Student: The target is the metal/formaldehyde-sensitive transcriptional repressor.

Target sequence: MSHIGQDKKILNRVKRLKGQINSIEHAVEQPDISCIEILQQVAAIKGAINGLMSELMEQHLHHHVLKDAQVDQNELDEFLKVLKRYG

Starting minibinder: NPNMSPSDRVILRIAVIILTDLIEIVEKLIEYASKMKDSKFRDILVESLEEIKRILEKIKREVEQ

Folding the sequences together gives this model.
Amino acid sequence: MSHIGQDKKILNRVKRLKGQINSIEHAVEQPDISCIEILQQVAAIKGAINGLMSELMEQHLHHHVLKDAQVDQNELDEFLKVLKRYG
Amino acid sequence: NPNMSPSDRVILRIAVIILTDLIEIVEKLIEYASKMKDSKFRDILVESLEEIKRILEKIKREVEQ
Repeated sequence: MSHIGQDKKILNRVKRLKGQINSIEHAVEQPDISCIEILQQVAAIKGAINGLMSELMEQHLHHHVLKDAQVDQNELDEFLKVLKRYG
Repeated sequence: NPNMSPSDRVILRIAVIILTDLIEIVEKLIEYASKMKDSKFRDILVESLEEIKRILEKIKREVEQ
């Protein structure tokens, strides 16, 4: 995948995340929305942020490790598994 | 809100805990994004993440009231 395609994918995720967060901001200002709905939306944003974290870290590793350090694919795959477990 | 039920209070406290976690994660995302070499993409991404952090902090304060 090209740098431009990956950059656009990440910016689209950020744009969607901003929309979800703006929706929650509006909801907390409304007196009639339920507290459980706020929690559900916050939990959904947690999933979206974790996905963005994984994507950005994976792109960072591919750019810096594969091009500069010449690390084999098995080592990269194992490192990514550790990041997903702890991310 | 003095009319908030005990269960609503617990639910909002859980939301505050998650929001605190999310703010910390966004701070890490800003740190990683700041290391990117493409200055235009980096600047746009960092600015968007800073805005997201600011809004999350506002939401947390609103829920804590």

Tutor: Every structure and binding outcome here is a computed prediction, not a measurement.

Student: Is mutating the binder's isoleucine 11 to glutamate and leucine 45 to valine bad news for binding?

Tutor: Yes, the prediction is bad news, so the starting design remains the parent, the one we build on. Ile11, in the binder's first helix, rests against target Cys35, Ile36 and Leu39; glutamate keeps only Ile36 and Leu39. In the second helix, Leu45 meets target Ile10 and Leu11, while the shorter valine reaches only Ile10. Both a charge on a hydrophobic surface and reduced packing could hurt, but this mutant cannot separate them.

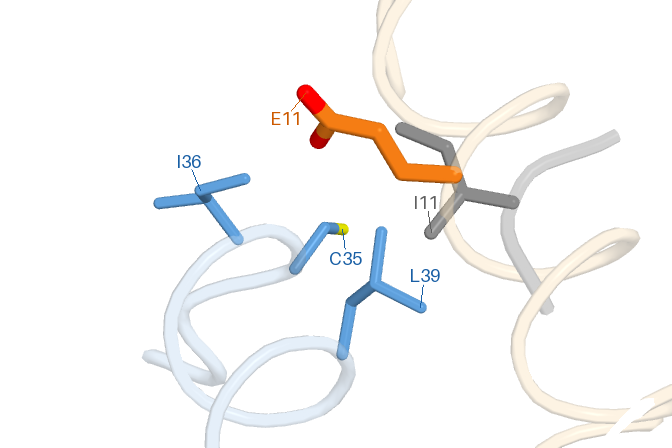
Isoleucine 11 to glutamate beside target Cys35, Ile36 and Leu39, with the old side chain gray, the new one orange and the target's residues blue. These views use one predicted model apiece and draw its polar contacts as dashes; only those that persist from model to model count as bonds in the text.

Student: How is binding affected by phenylalanine 41 to methionine?

Tutor: Negatively, by prediction, and the parent stays. Either side chain at this second-helix position lies against target Asp7, Ile10 and Leu11. Elsewhere, binder Leu29 loses target Leu52, and binder Lys28 and Tyr32 lose target Met53. The rigid ring may seat this end of the binder better than flexible methionine does.

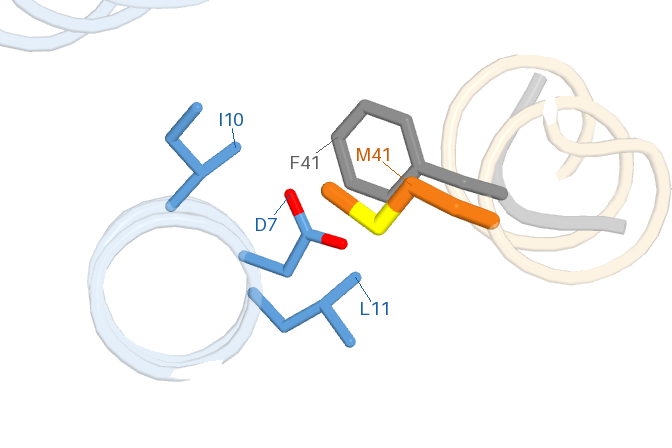
Phenylalanine 41 to methionine, with target Asp7, Ile10 and Leu11.

Student: Briefly: valine 26 to tyrosine and binding?

Tutor: It impairs predicted binding, so valine stays. Val26, in the first helix, only grazes target Ile49. Tyrosine makes fuller contact there, but binder Ile25 loses Ile49, and binder Lys28 and Leu29 lose target Met53 and Leu52, respectively. Despite new contacts elsewhere, the large ring seems to fit at its neighbors' expense.

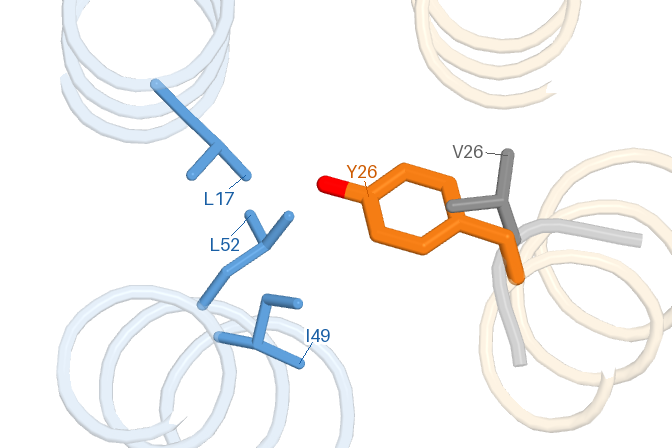
Valine 26 to tyrosine, with target Leu17, Ile49 and Leu52.

Student: Is leucine 22 to alanine, together with isoleucine 55 to serine, bad news for binding?

Tutor: No, it's very good news: predicted binding is far better, and this mutant becomes the parent. In the first helix, Leu22 touches target Lys46 and Ile49, whereas alanine keeps only Lys46. In the second, serine gives up most of isoleucine's contact with target Ile21 and Glu25. Meanwhile, binder Leu12, Ala15 and Asp21 gain packing against target Ile38, Leu39 and Lys46, respectively. Removing bulk may let the first helix settle more snugly, though neither mutation can take the credit alone.

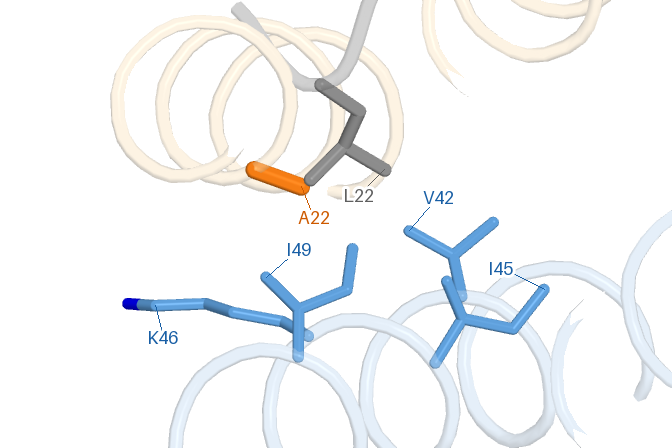
Leucine 22 to alanine, with target Val42, Ile45, Lys46 and Ile49.

Student: How is binding affected by leucine 19 to glutamate plus glutamate 62 to glutamine?

Tutor: Very negatively in the model, so neither is kept. Gln62, near the end of the second helix, still touches target Val28 and removes a negative charge close to target Glu29, which ought to be favorable. But in the first helix, Glu19 puts a carboxylate against target Val42, where leucine offers a hydrophobic match. That is the likelier culprit, although it isn't tested alone.

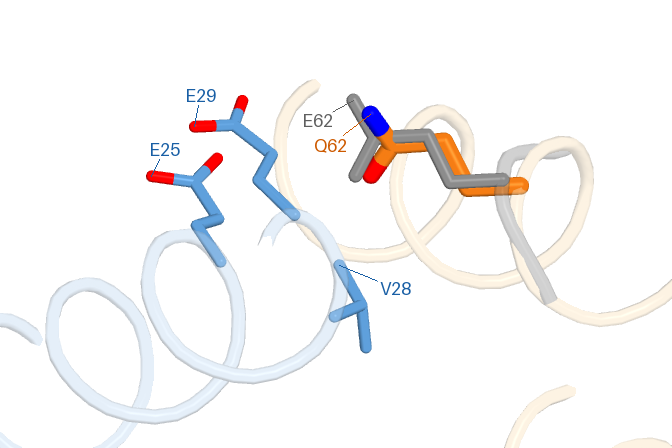
Glutamate 62 to glutamine, with target Glu25, Val28 and Glu29.

Student: Briefly: isoleucine 11 to glutamine, aspartate 21 to tyrosine, and binding?

Tutor: The pair greatly impairs predicted binding, and the parent stands. Gln11 keeps isoleucine's contacts with target Cys35 and Leu39 and adds a hydrogen bond to the backbone of Ile36. Tyr21, however, gives up aspartate's salt bridge to target Lys46, and binder Ala22 and Ile25 lose that lysine too. The broken charge pair plausibly matters, though a polar residue at position 11 may share the blame.

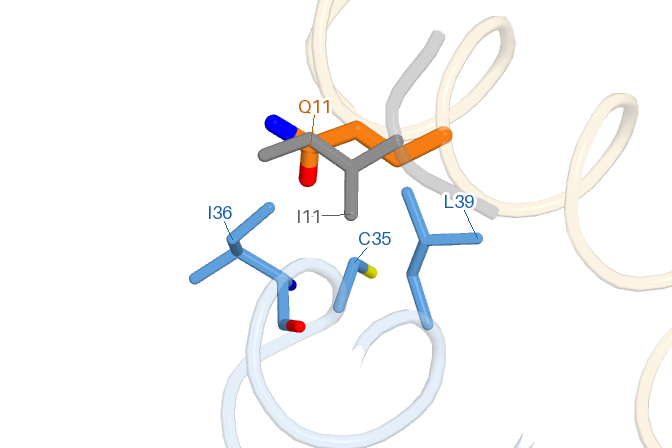
Isoleucine 11 to glutamine, with target Cys35, Ile36 and Leu39.

Student: Is valine 26 to lysine bad news for binding?

Tutor: Yes, predicted binding is far worse, so valine is retained. In the parent, Val26 sits against target Ile49. The mutant cannot be placed reliably on the target, so its contacts are unknown. Burying a long, charged side chain beside that isoleucine would presumably be costly.

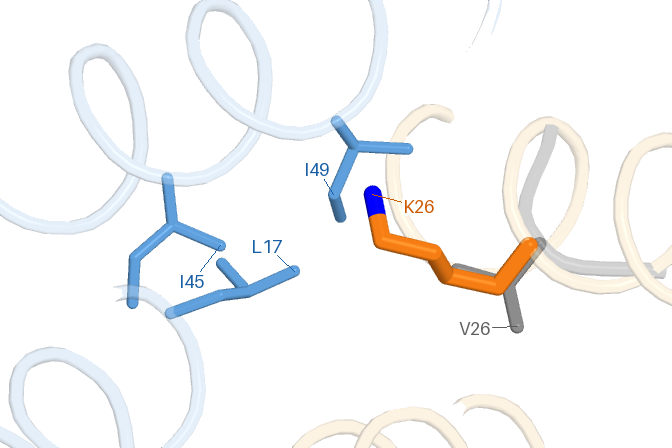
Valine 26 to lysine, overlaid on the parent's pose, with target Leu17, Ile45 and Ile49.

Student: How is binding affected by valine 63 to leucine?

Tutor: Positively, the model says, and this is the new parent. Val63, at the end of the second helix, hardly reaches target Val28. Leucine nestles against both Val28 and Ile38, and binder Ile25 picks up target Tyr86. The extra length probably bridges a gap to a hydrophobic patch.

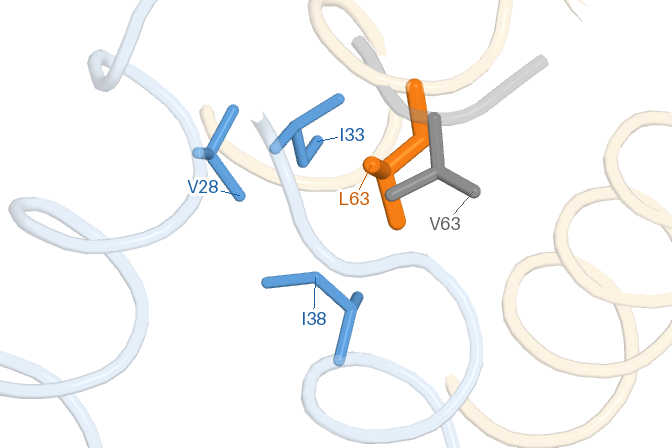
Valine 63 to leucine, with target Val28, Ile33 and Ile38.

Student: Briefly: serine 55 to tryptophan and binding?

Tutor: It impairs modeled binding and is dropped. Serine only brushes target Ile21 and Glu25, while tryptophan lies against Lys18 and Ile21. Binder Lys58 gains a salt bridge to target Glu25, but binder Ile59 loses target Ile24. The bulky ring may disturb packing farther along the helix.

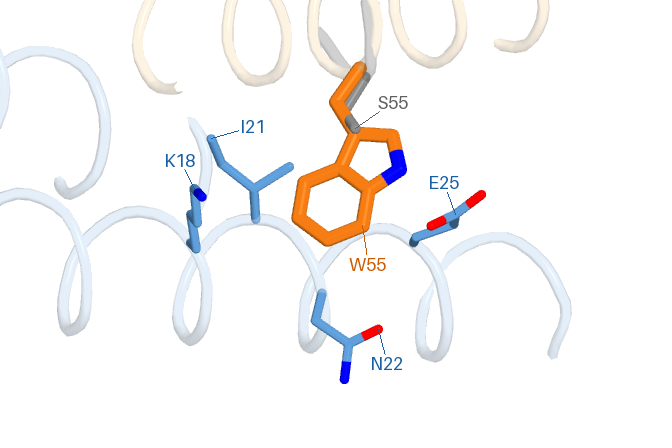
Serine 55 to tryptophan, with target Lys18, Ile21, Asn22 and Glu25.

Student: Is isoleucine 52 to glutamate bad news for binding?

Tutor: Yes, very bad news in the prediction, so the parent is unchanged. Ile52, midway along the second helix, fits against target Leu17, Lys18 and Ile21. Glutamate finds no consistent partner, and target Lys18 also loses its hydrogen bond with binder Ser48 and its salt bridge with binder Glu51. Despite the nearby lysine, this spot appears to call for hydrophobic packing.

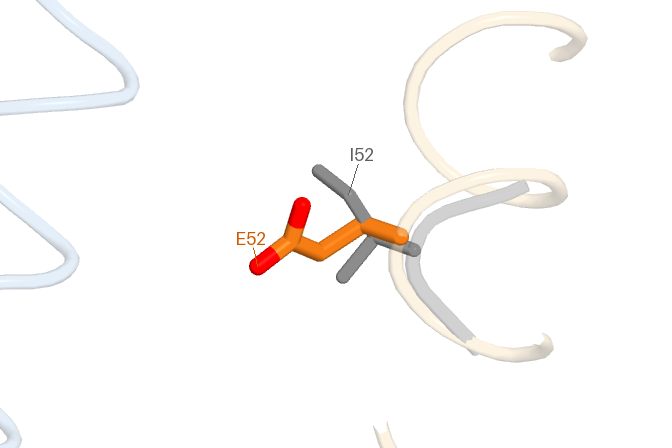
Isoleucine 52 to glutamate, with the parent binder overlaid on the mutant's pose.

Student: How is binding affected by leucine 29 to arginine with serine 55 to glutamate?

Tutor: Very negatively, by prediction, and both are discarded. Leu29, in the first helix, sits among target Leu52, Met53 and Leu56, while Ser55 skims target Ile21 and Glu25. The mutant's placement is too uncertain to read contacts from. Arginine would bring charge into a hydrophobic patch, and glutamate could repel Glu25, so either might be responsible.

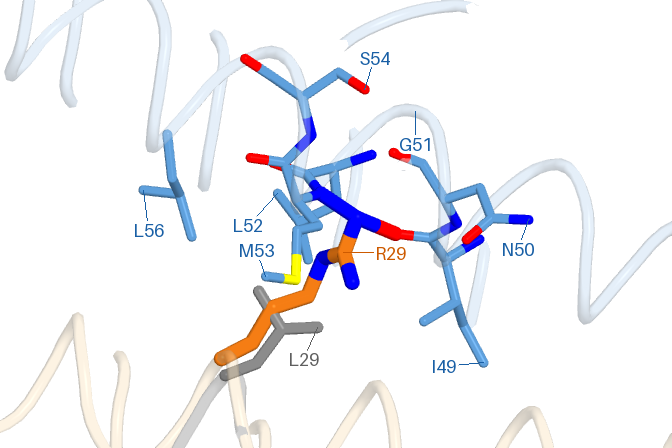
Leucine 29 to arginine, with target residues including Leu52, Met53 and Leu56.

Student: Briefly: leucine 29 to tyrosine, tyrosine 32 to asparagine, and binding?

Tutor: Together they impair predicted binding, so we keep the parent. Tyr29 retains target Met53 but loses Leu52 and Leu56. One helical turn along, Tyr32 leans on target Met57 and Phe79, whereas asparagine makes no lasting contact. Both changes reduce coverage of a hydrophobic surface, which likely explains the decline, in unknown proportions.

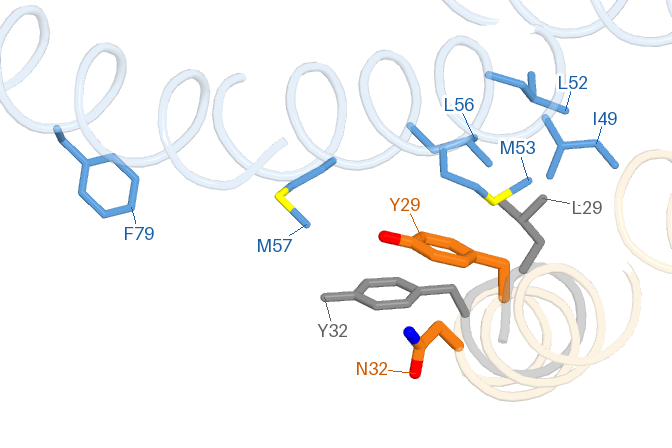
Leucine 29 to tyrosine and tyrosine 32 to asparagine, with target residues including Leu52, Met53, Leu56, Met57 and Phe79.

Student: Is glutamate 51 to histidine bad news for binding?

Tutor: No, neither good nor bad: predicted binding is about the same, and the parent stays. Glu51, in the second helix, forms a salt bridge with target Lys18, which histidine scarcely contacts. That bridge seems dispensable, perhaps because water competes well for both charges.

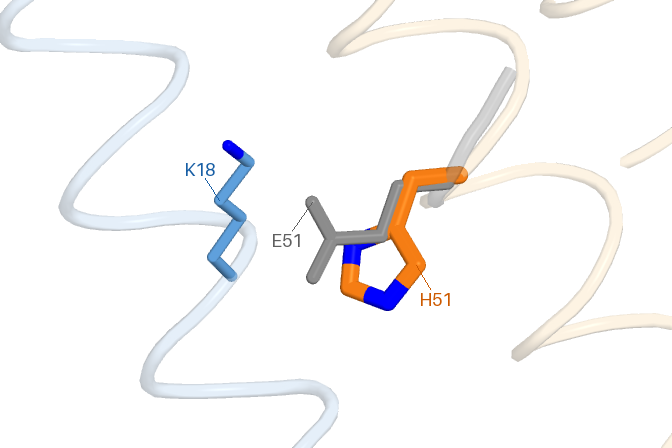
Glutamate 51 to histidine, with target Lys18.

Student: How is binding affected by isoleucine 11 to valine?

Tutor: It isn't, really, in the model, so isoleucine remains. Valine preserves the contacts with target Cys35 and Leu39 and adds Ile36, while other contacts come and go elsewhere. A slightly smaller branched hydrophobic residue apparently serves this patch just as well.

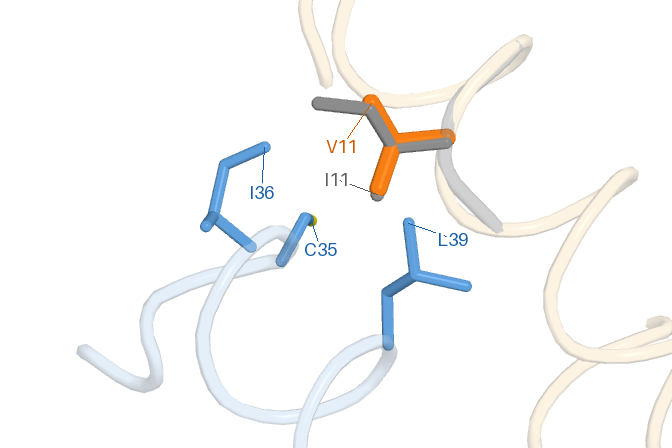
Isoleucine 11 to valine, with target Cys35, Ile36 and Leu39.

Student: Briefly: isoleucine 52 to serine and binding?

Tutor: It severely impairs predicted binding and isn't carried forward. Serine loses isoleucine's contact with target Leu17 and only skims Lys18 and Ile21. Since both neutral serine and charged glutamate fare badly here, the shared problem is probably the missing hydrophobic side chain.

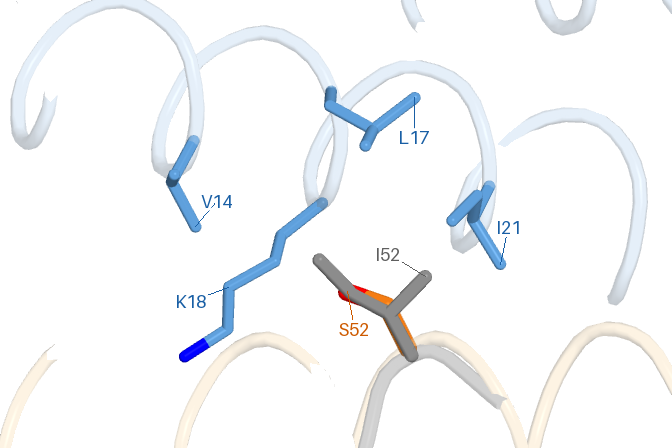
Isoleucine 52 to serine, with target Val14, Leu17, Lys18 and Ile21.

Student: Is serine 55 to arginine bad news for binding?

Tutor: No, it's good news for predicted binding, and the mutation is kept. Where serine makes only glancing contact, arginine stretches along target Ile21, hydrogen bonds to Asn22 and forms a salt bridge with Glu25. Binder Ile25 and Leu63 do lose target Tyr86 and Val28, respectively. Given the tryptophan result, size alone is an unlikely explanation: a flexible stem with a positive tip seems to suit this partly hydrophobic, partly acidic surface.

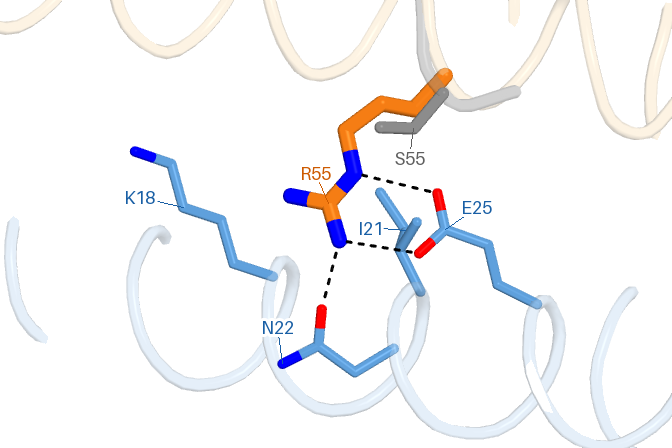
Serine 55 to arginine, with target Lys18, Ile21, Asn22 and Glu25.

Student: Which design comes out best overall?

Tutor: That last mutant, which is predicted to bind far better than the start. Relative to the starting sequence, it carries leucine 22 to alanine, isoleucine 55 to arginine (by way of serine) and valine 63 to leucine.

Its sequence: NPNMSPSDRVILRIAVIILTDAIEIVEKLIEYASKMKDSKFRDILVESLEEIKRRLEKIKRELEQ

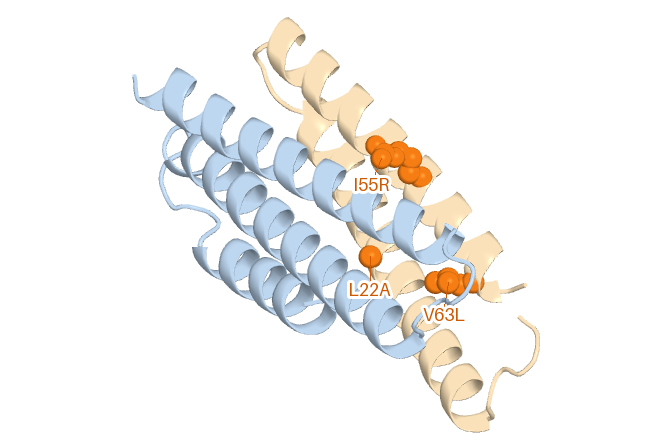
The whole final complex, with the target pale blue, the binder pale orange and the side chains that differ from the start as orange spheres.

Student: What does this target want from a binder?

Tutor: The predictions favor two helices with a closely fitted hydrophobic face. On the binder's first helix, that means isoleucine or valine at 11 against target Cys35 and Leu39, and a compact valine at 26 against target Ile49. Paired mutations also suggest keeping Leu19 against target Val42, a small residue at 22, Asp21 opposite target Lys46, and Leu29 and Tyr32 over the patch around target Met53.

On the second helix, they favor Phe41 against target Ile10 and Leu11, and especially Ile52 against target Leu17, Lys18 and Ile21. Leucine at 63 reaches target Ile38, and arginine at 55 complements target Asn22 and Glu25, while position 51 can do without its salt bridge.

They argue against charged or small polar residues at the hydrophobic positions, and against large aromatic rings at 26 and 55, where added contact comes with losses for neighboring residues.